Student: The target is the mRNA interferase MazF from Actinomycetes: MTRSGGPPPQVLRGRIVAAVIDEELGEKYYLVVSNNRRNRRLDDFLAVRLTTSRKPDLDTIVTIDDPQSSWTGAVLCDDIVAIFKSEVTREEGALSPSTMSRVDQALRSALSL

The starting binder is an antibody Fv: VH: QVQLVQSGAEVKKPGSSVKVSCKASGYLDDDKAISWVRQAPGQGLEWIGGIPLYNDKTNYNAKFQGRVTITVDKSTTTAYMELSSLRSEDTAVYFCARSDLIKNPGALDVWGQGTTVTVSS VL: DIQMTQSPSSLSASVGDRVTITCKASQSIYKKLAWYQQKPGKAPKFLIYAADNLASGVPDRFSGSGSGTDFTLTISSLQPEDFATYFCQQYYDLPWTFGQGTKLEIK

Modelled complex:
């Protein structure tokens, strides 16, 4: 993929972006989970999707239930995707540190680490 | 990019029912909810109820429980609100509105143009 | 039900004025508060969510603040197009409820 002359958006681990990676799926929210050295060097980053709040039985799915957070729903830590920075439509907020700790554990579980 | 387009104005007799439609253009997926809100002439806003698209579990304001039915046809991306046993105080503009269940669940970020329902004897 | 009370019910101001509208919840709603602008004959327009986040396309003269029970909408330099009625809404607990509205008239 060829970069244009304008600066690409900078993405940081723990931040949420809106992106369109599939026109039929549309714009969705994604949590950046790749490390920031990779995020700076490459045109893409690794992310997991936020989706509607369901009560899954899997330890790879993290429910966002902190009343202090504006975010809600669940983080699908077993569905890791690569997203090009050019696919980002908006840069949004971040998850709380406690939620990110649960995401870290769910990612380890998903990858058997 | 989502627009909500509602059905046209209705004039109804007391005791009858009205069904208002709300068609979404663009993406209206399982991460969204549709609410219905009404506004009587010169009055404020009143939440009637809502339906999250990821399940069929509607929520109703207790004031309307038993008189209102909210549904969604996902194949046409159209929400419906049916209000029965109409009275003159049900004369209002009825709005559908969307909320994003992930970012700000319950805030109504896209609104339909409104449907005027007039109940007169 | 959580009651939302706005103050004032109406106010008049001049172009360029700083205007403040308040909204009080009957119990803590944390930051689960939205603000809307409504012009006569139109649907409400989404202005602010989570007490202090501007919706897309809203001019930066609008701002929100507060948490818990006490919330404020501020217009830093009133413009002629800001004539409208403003509503707060809590989305902490069902049923969602609105303030009674504040009518802003431009002198």
């Amino acid at each position: 993929m060829t970069r244009s002359g304008g600066p690409p958006p900078q993405v940081l681990r723990g931040r949420i972006v809106a992106a369109v990676i599939d026109e039929e799926l549309g714009e969705k929210y994604y949590l950046v989970v790749s490390n920031n050295r990779r995020n700076r060097r490459l045109d893409d980053f690794l992310a997991v999707r936020l989706t509607t709040s369901r009560k899954p039985d899997l330890d790879t799915i993290v429910t966002i239930d902190d009343p202090q957070s504006s975010w809600t729903g669940a983080v699908l830590c077993d569905d890791i995707v690569a997203i090009f920075k050019s696919e980002v439509t908006r840069e949004e907020g971040a998850l709380s540190p406690s939620t990110m700790s649960r995401v870290d554990q769910a990612l380890r579980s998903a990858l058997s680490l | 990019q989502v627009q909500l387009v509602q059905s046209g104005a209705e004039v109804k007799k007391p005791g009858s029912s009205v069904k208002v439609s709300c068609k979404a253009s663009g993406y209206l997926d399982d991460d969204k909810a549709i609410s219905w809100v009404r506004q009587a002439p010169g009055q404020g806003l009143e939440w009637i109820g809502g339906i999250p698209l990821y399940n069929d579990k509607t929520n109703y304001n207790a004031k309307f429980q038993g008189r209102v039915t909210i549904t969604v046809d996902k194949s046409t991306t159209t929400a419906y609100m049916e209000l029965s046993s109409l009275r003159s105080e049900d004369t209002a503009v009825y709005f559908c509105a969307r909320s994003d269940l992930i970012k700000n669940p319950g805030a109504l970020d896209v609104w339909g143009q409104g449907t005027t329902v007039t109940v007169s004897s | 039900d959580i009651q939302m009370t706005q103050s004032p019910s109406s106010l008049s101001a001049s172009v360029g004025d700083r205007v403040t509208i308040t909204c009080k919840a009957s119990q803590s709603i944390y930051k689960k508060l939205a603000w809307y602008q409504q012009k006569p004959g139109k649907a409400p327009k989404f202005l602010i969510y989570a007490a202090d986040n501007l919706a897309s396309g809203v001019p930066d003269r609008f701002s929100g603040s507060g948490s818990g029970t006490d919330f404020t909408l501020t217009i830093s330099s009133l413009q002629p197009e800001d004539f409208a009625t403003y509503f707060c809404q809590q989305y902490y607990d069902l049923p969602w409820t609105f303030g009674q509205g504040t009518k802003l008239e431009i002198k």

Where do they meet?

Tutor: Every structure and binding outcome here comes from prediction, and nothing is measured. Numbering runs sequentially along each chain, without an antibody scheme.

In CDR-H3, heavy-chain I102 lies against target Y29, L50, T51, T52 and W71. Heavy-chain D100 hydrogen-bonds to target Y29, and heavy-chain K103 forms a salt bridge with target E92. In CDR-H1, heavy-chain D29 and D31 pair with target K28, and D31 also reaches target R49. Light-chain Y30 and K32 meet the target loop at Q68 and S69.

Student: What does heavy-chain A107→S do?

Tutor: It is predicted to be tolerated, with no clear change. This CDR-H3 position has no lasting contact with the target as alanine or serine, so the added hydroxyl finds no partner there. The parent sequence, meaning the best design so far, stays as it is.

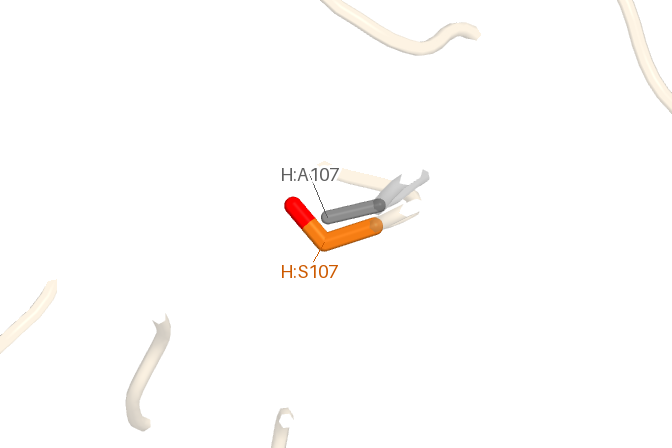
Heavy-chain A107→S, with the old side chain in gray and the new in orange; target residues, blue in close-ups, are too distant to appear here. Throughout, dashed lines are the polar contacts of just the one model drawn; only those that persist from model to model count as bonds in the text.

Student: And heavy-chain K32→Y?

Tutor: That is a predicted loss, and lysine stays. This CDR-H1 residue has no steady hold on the target, yet with tyrosine the complex cannot be modelled confidently. The contacts do not explain why.

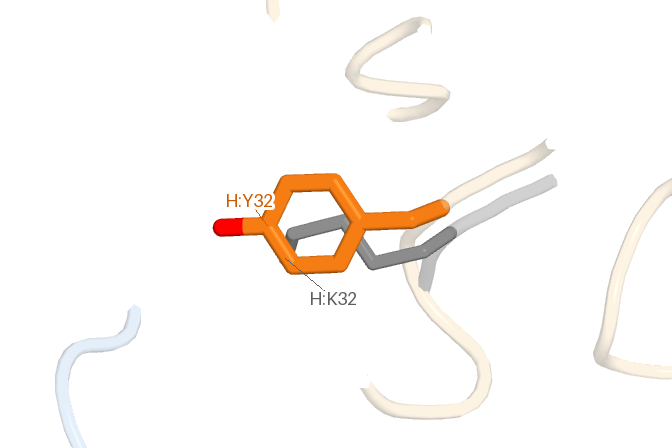
Heavy-chain K32→Y, with no target residue near enough to draw.

Student: What about heavy-chain D100→L?

Tutor: The variant is predicted to bind worse and is dropped. The aspartate rests against target Y29 and hydrogen-bonds to it, whereas the leucine version has no reliable placement. Leucine is similar in size, but its side chain cannot form that bond, which suggests that a polar group matters here.

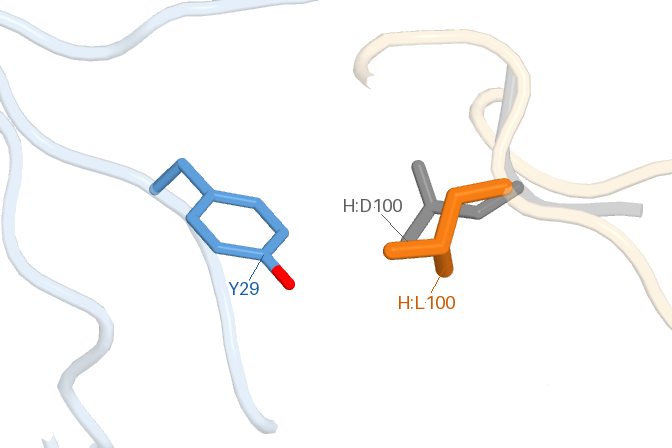
Heavy-chain D100→L beside target Y29.

Student: How does heavy-chain P52→E fare?

Tutor: It brings a predicted gain and enters the parent sequence. Neither proline nor glutamate at this CDR-H2 position engages the target steadily, and the differences appear elsewhere. Heavy-chain N104 gains a backbone-to-backbone hydrogen bond with target S70, and heavy-chain K103 no longer sits near the like charge of target R90. Meanwhile, heavy-chain D31 loses its bond to the backbone of target T52. Removing a rigid proline may let the loops settle differently, though that is an inference.

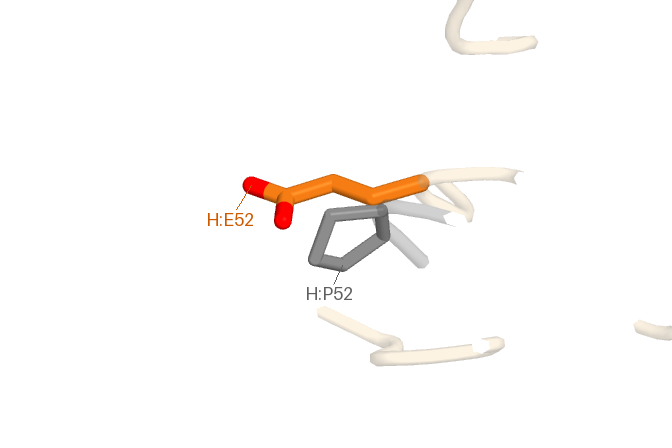
Heavy-chain P52→E, with no target residue within drawing range.

Student: The next step is heavy-chain N104→G + A107→S with light-chain Y91→H + W96→L. What happens?

Tutor: The set is predicted to be advantageous, and all four edits carry forward. Only heavy-chain position 104 has a steady target contact, and glycine keeps the bond to target S70, which needs only backbone atoms. Heavy-chain S107 and the two smaller CDR-L3 residues have none, like the residues they replace. Elsewhere, light-chain Y30 loses its contact with target Q68, and heavy-chain K103 is near target R90 again.

None of that accounts for the gain, and no single edit can take the credit. A107→S was neutral alone, but in an earlier parent sequence.

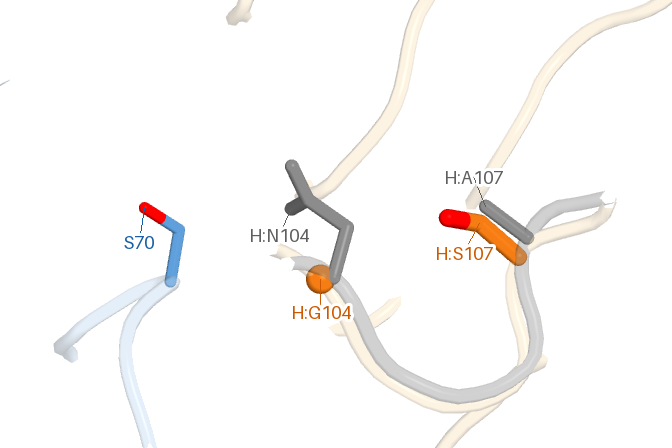
Heavy-chain N104→G + A107→S, shown with target S70.

Student: What does heavy-chain K32→Y do in this background?

Tutor: It is again predicted to be damaging and is not kept. This time the complex can be modelled, and neither residue makes a consistent target contact. Two losses in different backgrounds suggest an indirect role for the lysine, perhaps in supporting the acidic stretch of CDR-H1 just before it.

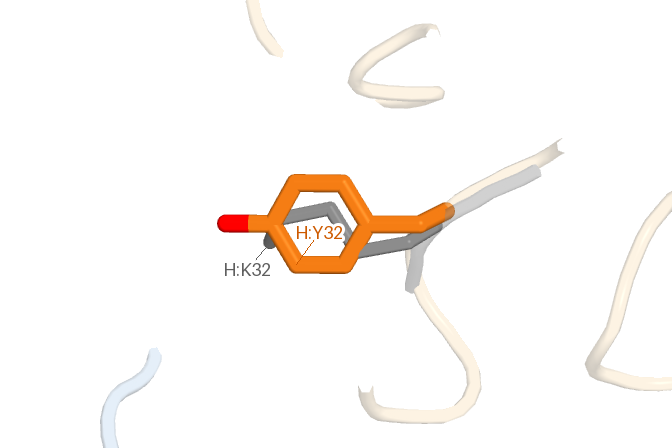
Heavy-chain K32→Y, with no target residue close enough to show.

Student: And heavy-chain D29→R + light-chain Y49→E?

Tutor: A large predicted loss, so the parent sequence stands. Beforehand, heavy-chain D29 only grazes target E27 and K28, and light-chain Y49, in the framework, brushes target S70. Afterwards no dependable binding arrangement emerges. Arginine could be repelled by target K28, while glutamate replaces an aromatic ring with a charge at the edge of the interface. Either edit, or both, could be responsible.

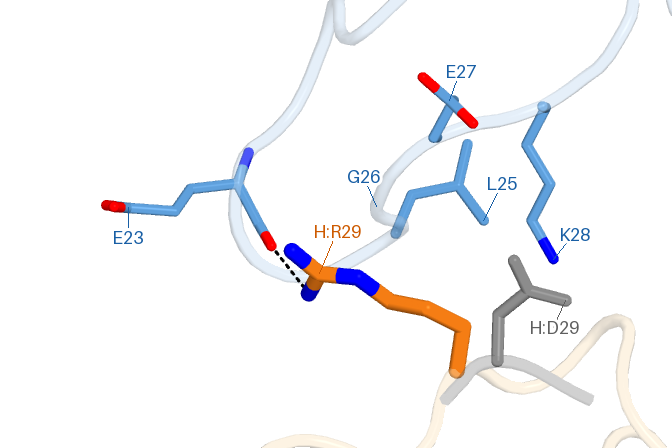
Heavy-chain D29→R near target E23, L25, G26, E27 and K28.

Student: What comes of heavy-chain L53→I?

Tutor: Predicted binding is essentially unchanged, and leucine stays. The edit moves the branch point of a hydrophobic CDR-H2 side chain, and neither form holds on to the target.

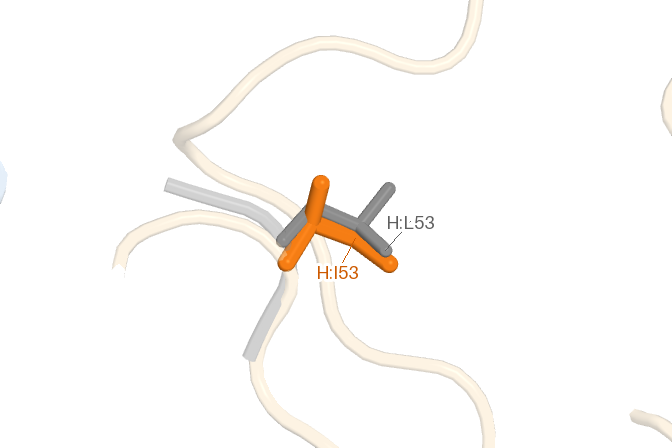
Heavy-chain L53→I, with no target residue near enough to appear.

Student: What about heavy-chain L53→I + P105→A?

Tutor: This pair is predicted to bind better, and both edits join the parent sequence. Heavy-chain I53 still has no steady target partner. In CDR-H3, proline sat against target T72, while alanine only skims target S70 and T72.

Since L53→I alone made no difference in the same background, the gain points to P105→A, by itself or in combination with it. Direct contact actually becomes lighter, so a plausible reason is greater backbone freedom beside heavy-chain G104, which bonds to the target loop.

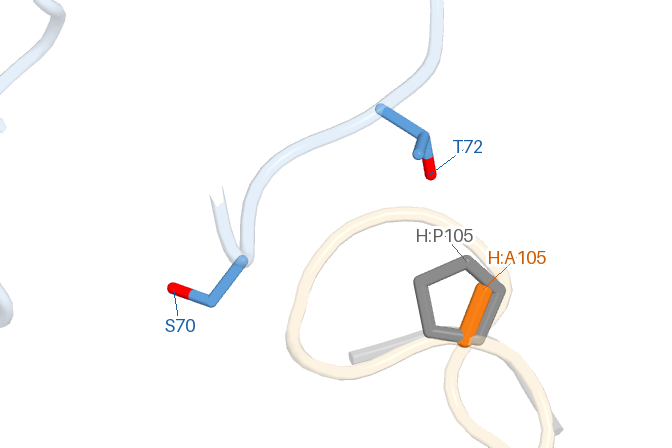
Heavy-chain P105→A next to target S70 and T72.

Student: How about heavy-chain D30→N + D31→E + D100→N + L101→I?

Tutor: Together they are predicted to be very damaging, and none is kept. Heavy-chain position 30 loses its faint contacts with target K28, T52 and S53. At heavy-chain position 31, the longer glutamate keeps the salt bridge to target K28 and adds one to R49, but gives up the hydrogen bonds to target T52. Heavy-chain N100 preserves the contacts with target Y29. Heavy-chain I101 keeps its backbone bond to target T72 and, along with heavy-chain I102, now leans on target T52.

So a variant can gain contacts and still fare badly. The lost bonds to T52 may matter, as may removing two negative charges at a site containing target K28 and R49, but this step cannot separate the causes.

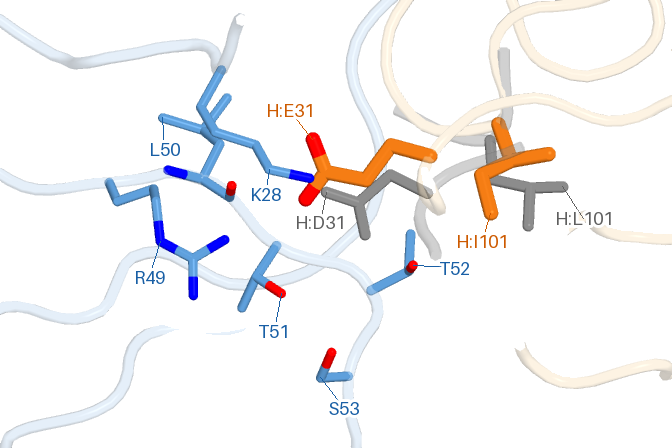
Heavy-chain D31→E + L101→I with target K28 and the stretch from R49 to S53.

Student: And heavy-chain D30→G?

Tutor: It is predicted to be tolerated without being an improvement, so aspartate remains. The slight contacts with target K28, T52 and S53 shrink to a brush with T52, while heavy-chain D31 and I102 settle against that threonine. The side chain at position 30 seems dispensable, so losing its charge is unlikely to explain the previous step alone.

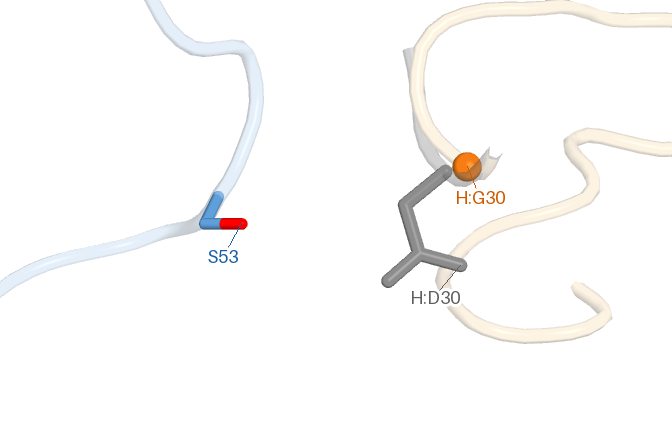
Heavy-chain D30→G near target S53.

Student: What happens with heavy-chain Y27→A + D100→R + I102→T + light-chain Y49→A?

Tutor: That variant is predicted to bind far worse and is discarded. In the parent sequence, the two tyrosines make only glancing contacts, heavy-chain Y27 with target L25 and light-chain Y49 with target S70. The other two residues are central. Heavy-chain D100 bonds to target Y29, and heavy-chain I102 nestles among target Y29, L50, T51 and W71 while its backbone bonds to target T72.

The variant cannot be placed on the target with confidence. Threonine offers less hydrophobic surface than isoleucine, and arginine replaces a short acid with a long positive side chain. Both are reasonable suspects, but neither is isolated here.

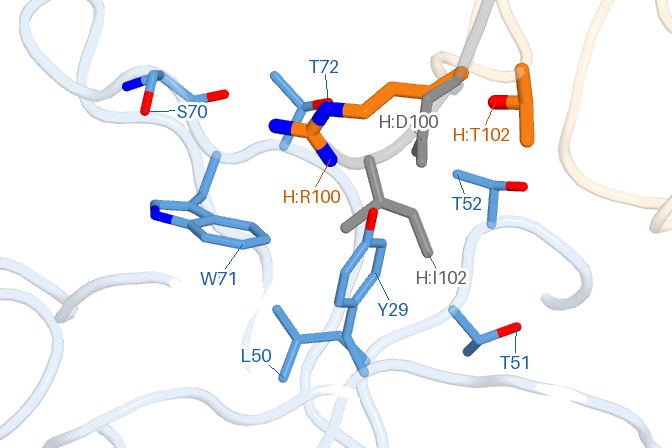
Heavy-chain I102→T + D100→R, laid onto the parent sequence's pose, with target Y29, L50, T51, T52, S70, W71 and T72.

Student: And heavy-chain D100→F + G104→A?

Tutor: The predicted loss is large, and the parent sequence is unchanged. The original residues bond to target Y29 and S70 respectively, while the variant yields no trustworthy complex. Phenylalanine, like leucine, cannot supply the side-chain hydrogen bond. Alanine might also disturb the loop, although asparagine made the same backbone bond earlier, so that bond does not require glycine.

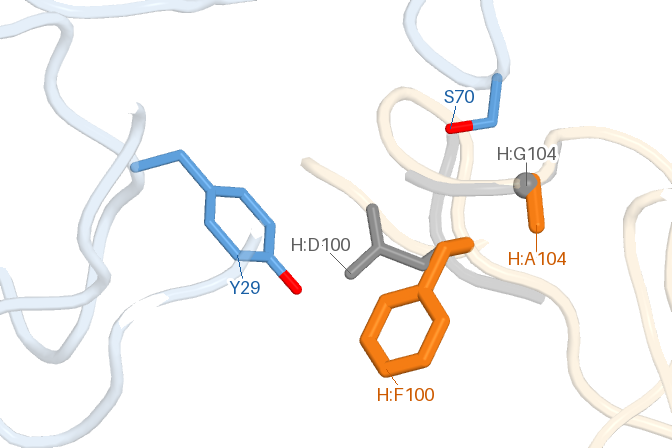
Heavy-chain D100→F + G104→A with target Y29 and S70.

Student: What does heavy-chain Y54→R do?

Tutor: It gives a predicted gain and is kept. The CDR-H2 tyrosine lay against target S53. Arginine retains that contact and adds a hydrogen bond to target T51, while heavy-chain D31 and I102 close in on target T52. It also brings a positive charge near target K28 and R49, which would normally be unfavorable. The new bond and closer fit may outweigh that cost, perhaps helped by the acids of CDR-H1.

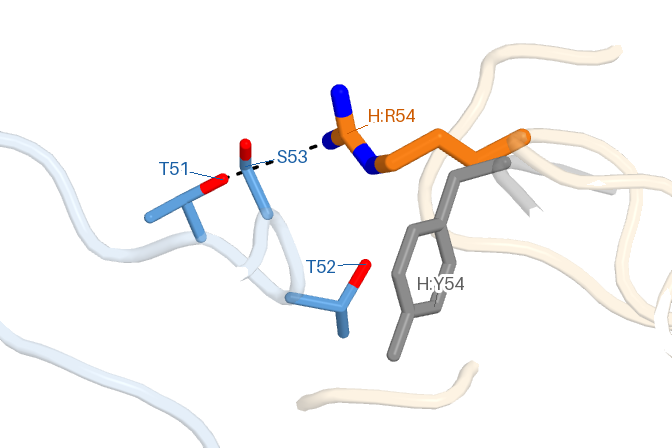
Heavy-chain Y54→R beside target T51, T52 and S53.

Student: Which design comes out best overall?

Tutor: That one, which is predicted to bind far better than the start and has a confidently modelled interface. It carries heavy-chain P52→E + L53→I + Y54→R + N104→G + P105→A + A107→S and light-chain Y91→H + W96→L.

Its sequence is: VH: QVQLVQSGAEVKKPGSSVKVSCKASGYLDDDKAISWVRQAPGQGLEWIGGIEIRNDKTNYNAKFQGRVTITVDKSTTTAYMELSSLRSEDTAVYFCARSDLIKGAGSLDVWGQGTTVTVSS VL: DIQMTQSPSSLSASVGDRVTITCKASQSIYKKLAWYQQKPGKAPKFLIYAADNLASGVPDRFSGSGSGTDFTLTISSLQPEDFATYFCQQHYDLPLTFGQGTKLEIK

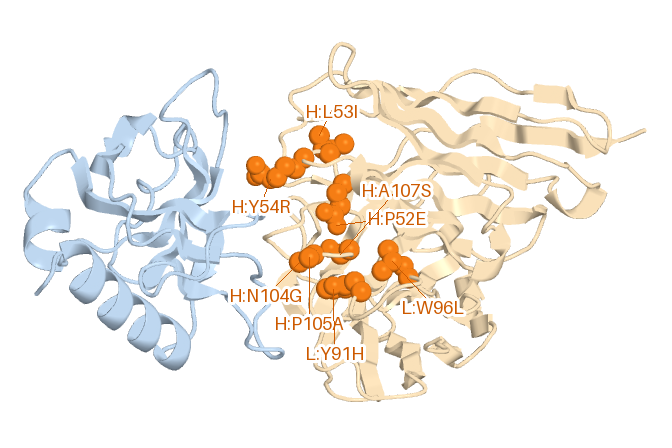
The whole final complex, with the target in pale blue, the binder in pale orange and side chains that differ from the start as orange spheres.

Student: So what does this target want from a binder?

Tutor: The predictions favor an interface centered on CDR-H3. Hydrophobic heavy-chain I102 covers the patch around target Y29, L50 and W71, and the short, polar heavy-chain D100 bonds to target Y29. Heavy-chain K103 lies along the same two aromatic residues and pairs with target E92, though no step tests it. The loop's backbone bonds to target S70 and T72, with alanine apparently preferred over proline at heavy-chain position 105.

Around that center, they favor acidic heavy-chain D29 and D31 facing target K28, with D31 also bonding to target T52. In CDR-H2, they favor arginine at position 54 to reach target T51, and glutamate over proline at 52. Light-chain Y30, K32 and A50 line the target loop from P67 to S70.

The predictions argue against a nonpolar residue at heavy-chain position 100 and tyrosine at heavy-chain position 32. They also caution against reversing the charge of heavy-chain D29, lengthening D31, putting arginine at 100 or making I102 polar, though that evidence comes only from combined edits.